Shaping a minibinder for a putative DNA glycosylase

The target is a putative 3-methyladenine DNA glycosylase from Verrucomicrobiota, or possibly one domain of it. Its site combines a hydrophobic patch of strand and loop residues with a helical region rich in lysine and arginine.

The target sequence: MSGEILKRNFFKQPVVKVAKGLLGTNICLNLKNGKVIRHTITETEAYDGEKDLACHASKGRTPRTEVMYSDGGLLYIYLCYGMHWMLNVVAEEKGSPSAVLLRGTSEINGPGRLTKKLGIKWHLNNRVANRKNGLWFETGTAIRSEIFSGPRIGVDYAGRYWATKPYRFWFSNPKSGA

The starting binder, 64 residues long: NDEGLPPRERLRAAFRRFVERHPELIKADFGDDFDFEDIFAYMLENQEEAGSTDDTVYELERAL

A model of the two together, with the target as the first chain:
């Protein structure tokens, strides 16, 4: 079930392309026993840099957002509401603070539930998504169901223009009778 | 009127208002019989790792 590892050049693309391109790929993690767990990514959101009022970088470069200004392929992990770790991967080239939020996999819905289930916390922030660091992405099987787009969740504070951008992407993982 | 409170107490006050405003979000993740102080202790542990109390308070207040 393993595919080819997505390398940094994949993440140096425009953020919407990265967000869509991650659908159907696998998030991969090392376990202590040497096994690799793999989950198919089914939902992502794009955050389009300083102009995007829903993106953390709309407030500029801060200690929190510094990682976003790196070359694509770095993990950006932050604490939301004090309760949930949010996993993002930086997109585009150095100086362009765009990122893709992973919102769900075929078995785990919700970005906070995802990180909690997989044990993803602060220790991976500002690290390259690669096998050495224990969290990486691999190509998967082709998506055969309809791919949807729509508004991002929880971004009403960004105003009508940005809150309604179709920057959330997903597909339904087919199940018997679905 | 949280301005004179220590950071921990500002966080507690903000979280209490968030729970009062959005109890279903808390119940969805922690159950119907959640304990406020247990969740708050968990939040403090997370803040020690990497969080900023000010960022968390801002996010909680923005959601009210």
């Amino acid at each position: 079930m393993s595919g080819e590892i997505l390398k940094r050049n994949f993440f140096k693309q425009p953020v919407v392309k990265v967000a869509k391109g991650l659908l159907g790929t696998n998030i991969c993690l090392n376990l202590k026993n040497g096994k690799v767990i793999r989950h198919t990514i089914t939902e992502t959101e794009a955050y389009d840099g300083e102009k995007d009022l829903a993106c953390h970088a709309s407030k500029g470069r801060t200690p929190r957002t510094e990682v976003m200004y790196s070359d694509g392929g770095l993990l950006y992990i932050y604490l939301c509401y004090g309760m949930h770790w949010m996993l993002n991967v930086v997109a585009e080239e150095k100086g362009s603070p765009s990122a893709v939020l992973l919102r769900g996999t075929s078995e785990i819905n919700g970005p906070g539930r995802l990180t909690k289930k997989l044990g993803i916390k602060w220790h991976l922030n500002n690290r390259v998504a690669n096998r050495k660091n224990g969290l990486w992405f691999e190509t998967g099987t082709a998506i055969r169901s309809e791919i949807f787009s729509g508004p991002r969740i929880g971004v009403d504070y960004a105003g009508r223009y940005w809150a309604t951008k179709p920057y959330r992407f997903w597909f339904s993982n087919p199940k018997s009778g679905a | 009127n949280d301005e004179g409170l220590p950071p921990r107490e500002r966080l507690r006050a903000a979280f209490r208002r968030f729970v009062e405003r959005h109890p279903e979000l808390i119940k969805a993740d922690f159950g119907d019989d959640f304990d406020f102080e247990d969740i708050f202790a968990y939040m403090l542990e997370n803040q020690e790792e990497a969080g900023s109390t000010d960022d968390t308070v801002y996010e909680l207040e923005r959601a009210l």

Every structure and change in binding here is a prediction, not a measurement. At the start, the binder's F15, F18, I26, F30, I39, Y42 and M43 surround the target's M83, while its fourth helix lies against the target's Y81. Each round makes two substitutions in the best design so far, the incumbent, so each outcome belongs to a pair.

Once F18->M and Y42->H are in place for round one, the binder is predicted to hold the target far more loosely. In the incumbent, F18 on helix 1 touches the target's Y81 and M83, and Y42 on helix 3 also meets that methionine. The variant has no reliable pose, but shrinking the aromatic surface here may be the cost.

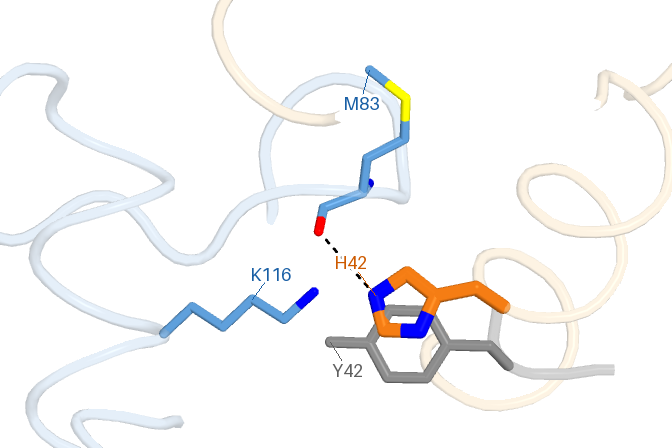
Y42->H near the target's M83 and K116, with the old side chain gray, the new one orange and target residues blue. Throughout, dashed lines are the polar contacts of just the one model drawn; only those that persist from model to model count as bonds in the text.

Round two tests D29->E and A63->Y. Predicted verdict: a large loss. D29 on helix 2 hydrogen-bonds to the target's H84, and A63 on helix 4 rests against the target's Y81. Both replacements are bigger and might not fit, though the variant cannot be placed well enough to tell.

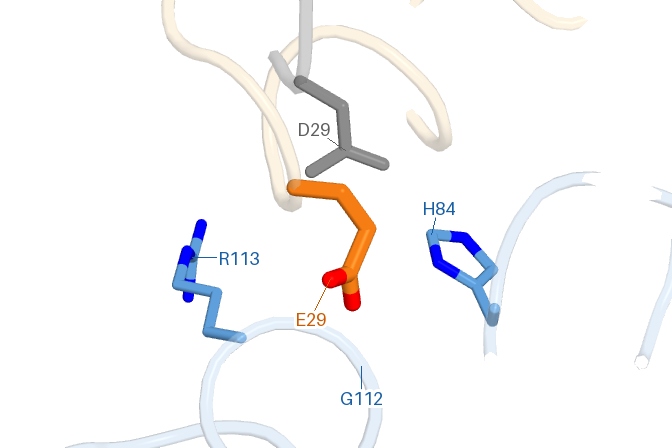
D29->E beside the target's H84, G112 and R113.

In round three, the variant with P6->T and D55->E parallels the incumbent in computed binding. The binder's loop position 6 makes no lasting contact either way. The longer E55 turns a glancing touch on the target's R64 into a salt bridge, but the pair brings no clear benefit and is dropped.

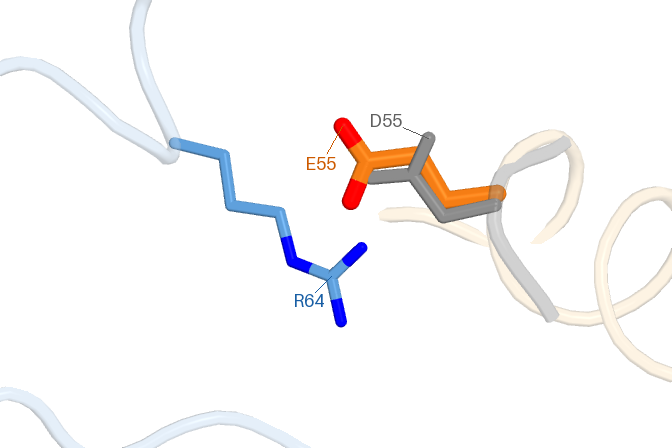
D55->E with the target's R64.

Round four's binder, with G4->N and L60->M, is a comparable predicted hit to the incumbent. Its position 4 stays off the interface, and M60 leans on the target's Y81 as the leucine does, a conservative hydrophobic exchange. The starting design remains the incumbent.

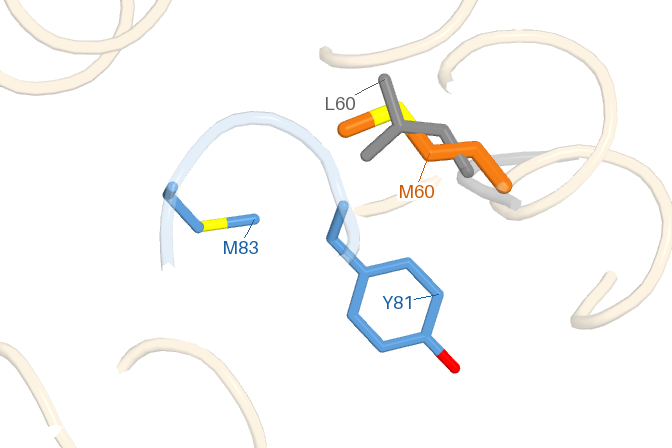
L60->M next to the target's Y81 and M83.

With T56->E and E61->Y installed in round five, the binder is expected to grip much more tightly, and it becomes the incumbent. On helix 4, position 56 gives up its contact with the target's Y81. Position 61, previously idle, now lays a tyrosine against that ring and hydrogen-bonds to the target backbone at Y81 and G82. Tyrosine suits such a loop, offering both a flat face and a hydroxyl.

The pose also shifts. The binder's Y42 leaves the target's M83, while the backbones of its A28 and D29 gain hydrogen bonds to the target's R103 and G112, respectively. The benefit may come partly from this reseating.

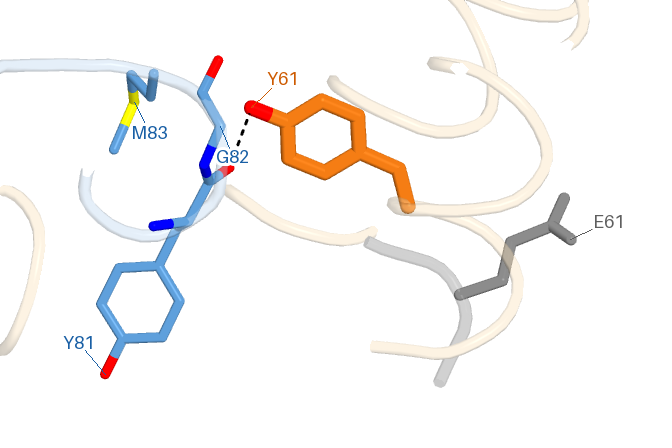
E61->Y by the target's Y81, G82 and M83, with the old binder overlaid on the new pose.

Round six tries L25->F and M43->H. Computed verdict: a heavy loss. The binder's L25 touches the target's Y81, a contact that phenylalanine fails to keep. H43 stays against the target's M83 and adds a hydrogen bond to the backbone of neighboring G82, but the binder's Q47 and Y61 lose theirs to that glycine. The new bond may displace better ones.

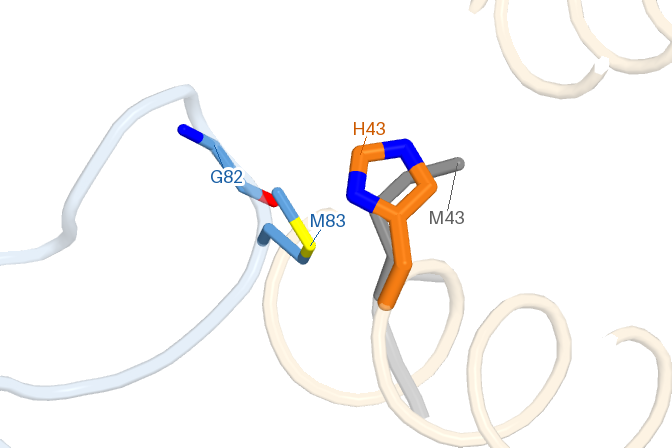
M43->H with the target's G82 and M83.

In round seven, the F30->Y and Y42->W variant falls far short of the incumbent in modelled binding. Y30 keeps the phenylalanine's contacts with the target's M83, H84, G112 and R113 and adds a hydrogen bond to that histidine. W42 still meets the target's H84 and K116 and also reaches its K121. These contacts do not explain the drop.

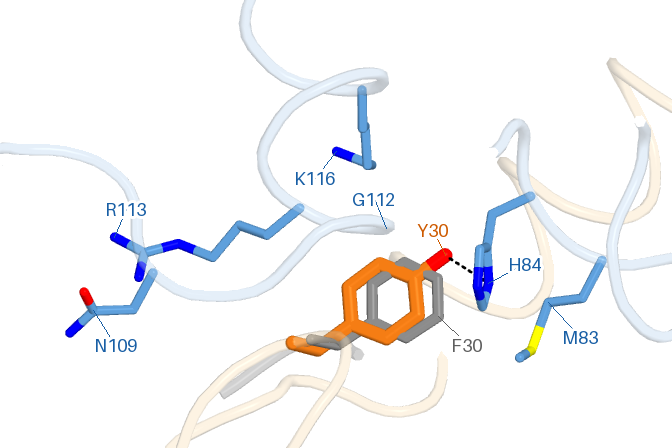
F30->Y among the target's M83, H84, N109, G112, R113 and K116.

Round eight's binder, with D29->Y and N46->Q, is a much weaker predicted hit. In the incumbent, D29 hydrogen-bonds to the target's H84, while N46 nestles against the target's L79 and W85 and bonds to that tryptophan and the M83 backbone. No dependable pose emerges for the variant. Hydrogen bonds are sensitive to distance, so longer side chains plausibly overshoot.

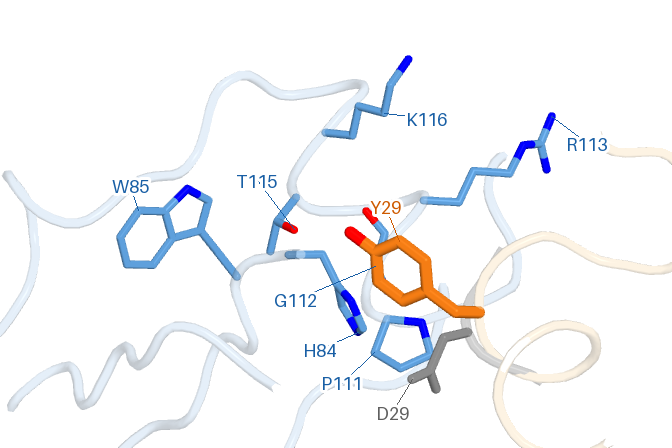
D29->Y overlaid on the earlier pose, near target residues including H84, G112 and R113.

Once round nine introduces F18->Q and D33->E, the binder is predicted to bind far more loosely. Its F18 lies against the target's Y81, whereas its loop residue D33 only grazes the target's R113. Trading an aromatic ring for a polar amide seems the likelier problem, but the variant's placement is too uncertain to say.

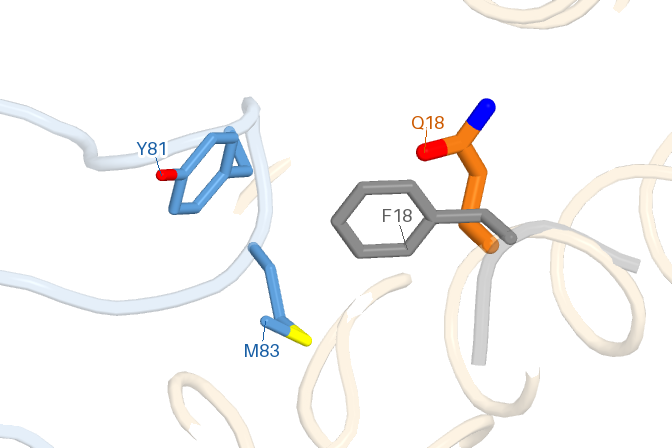
F18->Q overlaid on the earlier pose, with the target's Y81 and M83.

Round ten pairs A28->T with F30->Y. Predicted verdict: a loss. T28 touches the target's I153 but lacks alanine's backbone hydrogen bond to the target's R103. Y30 gives up the phenylalanine's broad packing, instead meeting the target's K116 and making a backbone bond to its R113. Both variants containing Y30 lose, which suggests that phenylalanine fits better without proving it.

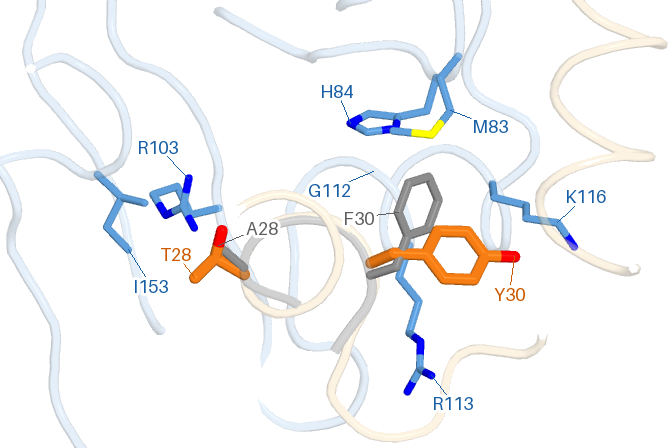
F30->Y and A28->T amid the target's M83, H84, R103, G112, R113, K116 and I153.

In round eleven, the I39->L and E49->Y variant greatly underperforms the incumbent in computed binding. On helix 3, I39 contacts the target's M83 and K116, and E49 forms a salt bridge with the target's K121. The variant settles into no trustworthy pose, leaving the cause open.

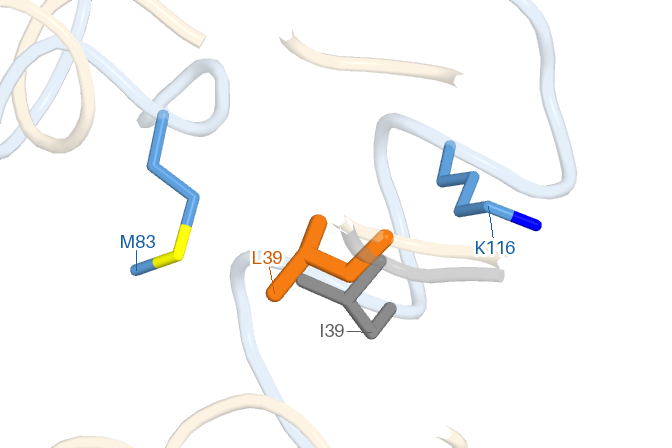
I39->L overlaid on the earlier pose, beside the target's M83 and K116.

Round twelve's binder, with I39->D and A50->E, is a stronger predicted hit and takes over as incumbent. D39 exchanges isoleucine's hydrophobic contacts for a salt bridge with the target's K116. E50 reaches the target's W85, where alanine has no steady contact. A matching charge and a longer reach could both contribute.

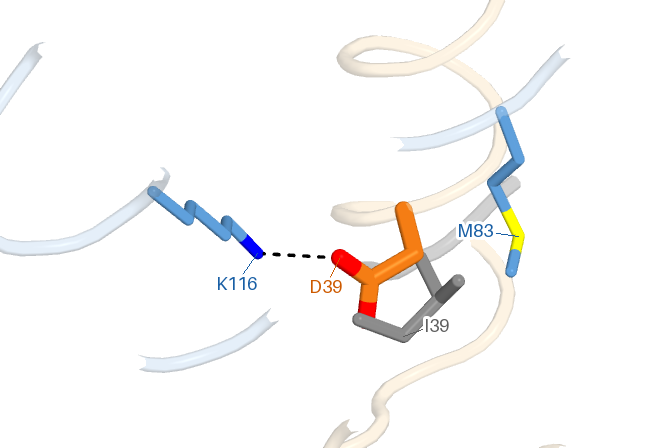
I39->D with the target's M83 and K116.

With D33->E and Y61->Q in round thirteen, the binder is expected to hold on more loosely. E33 preserves the salt bridge that D33 now makes with the target's R113. Q61 loses the tyrosine's hydrogen bond to the backbone of the target's Y81, and the binder's L64 also parts from that residue. This points toward position 61 as the source of the loss.

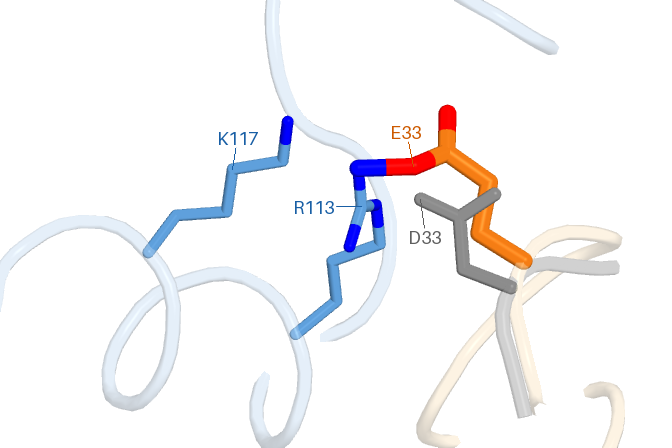
D33->E near the target's R113 and K117.

Round fourteen tests Q47->M and E49->L. Modelled verdict: a gain, and both are carried forward. M47 surrenders a hydrogen bond to the target's G82 backbone and only brushes the surface. L49 swaps the salt bridge with the target's K121 for contact with its W85. The binder's V57 and L60 also settle against the target's G82 and Y81, so added nonpolar packing may outweigh the lost polar bonds.

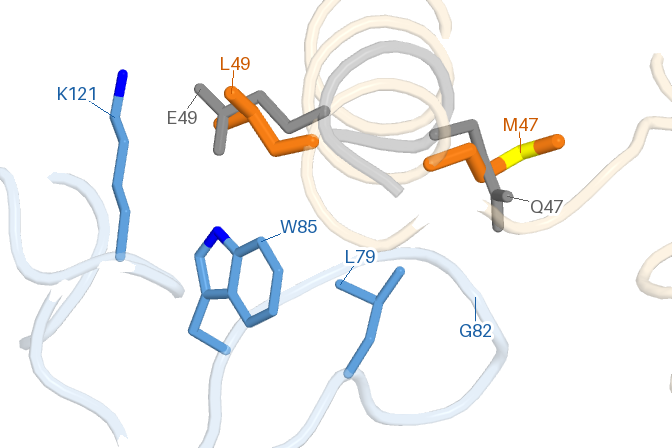
E49->L and Q47->M with the target's L79, G82, W85 and K121.

In round fifteen, the F15->M and N46->Y variant trails the incumbent by a wide margin in predicted binding. The binder's F15 presses on the target's M83, and its N46 still bonds to the target's W85 and M83 backbone. The variant lacks a credible pose, but a bulky tyrosine seems unlikely to reproduce asparagine's compact bonding.

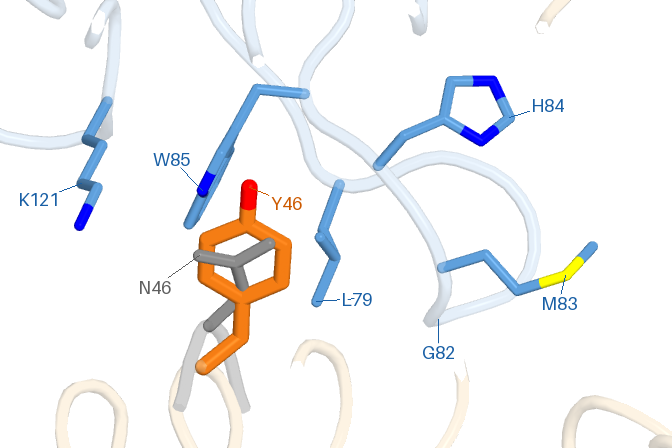
N46->Y among the target's L79, G82, M83, H84, W85 and K121.

Round sixteen's binder, with D29->S and F34->L, is a weaker predicted hit. S29 keeps the backbone bonds to the target's G112 and R113 but loses aspartate's hydrogen bond and packing with its H84. The binder's position 34 only skims the target's M83 either way, so the missing histidine contact is the likelier explanation.

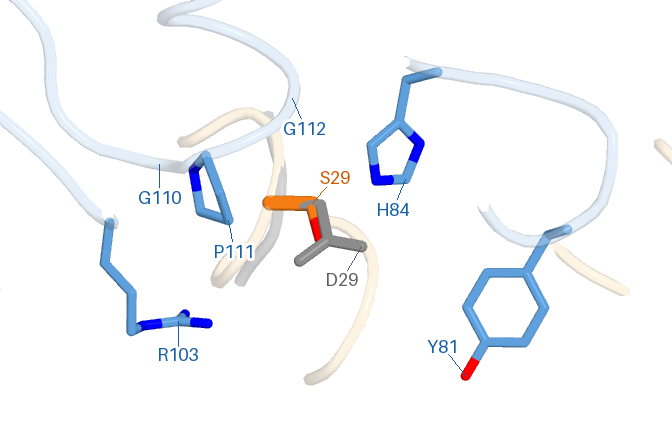
D29->S near target residues including H84, R103 and G112.

The best design overall comes from round fourteen. It carries I39->D, Q47->M, E49->L, A50->E, T56->E and E61->Y, has a confidently modelled interface, and is predicted to bind far better than the start.

Its sequence: NDEGLPPRERLRAAFRRFVERHPELIKADFGDDFDFEDDFAYMLENMELEGSTDDEVYELYRAL

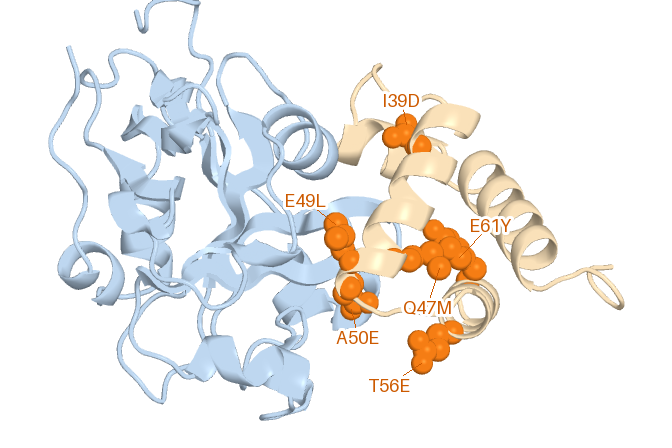
The whole final complex, with the target pale blue, the binder pale orange and side chains that differ from the start as orange spheres.

The predictions favor a binder that covers the target's Y81, M83 and W85 with hydrophobic surface. The binder's F15, F30 and M43 enclose the methionine; F18, L60, Y61 and L64 gather on the tyrosine, with Y61 also bonding to its backbone; and L49 and E50 lie against the tryptophan. Short polar side chains, D29 and N46, supply hydrogen bonds to the target's H84 and W85. The binder's acidic D33, D38, D39 and E45 answer the target's basic R113, K116, K117 and K121.

With the caution that every substitution comes paired, the predictions discourage resizing the binder's D29 or N46, removing its aromatic rings at 15, 18 or 61, adding a hydroxyl to F30, replacing Y42, or putting histidine at 43. They also suggest that an extra hydrogen bond or salt bridge is not enough by itself, and should be weighed against the contacts it displaces.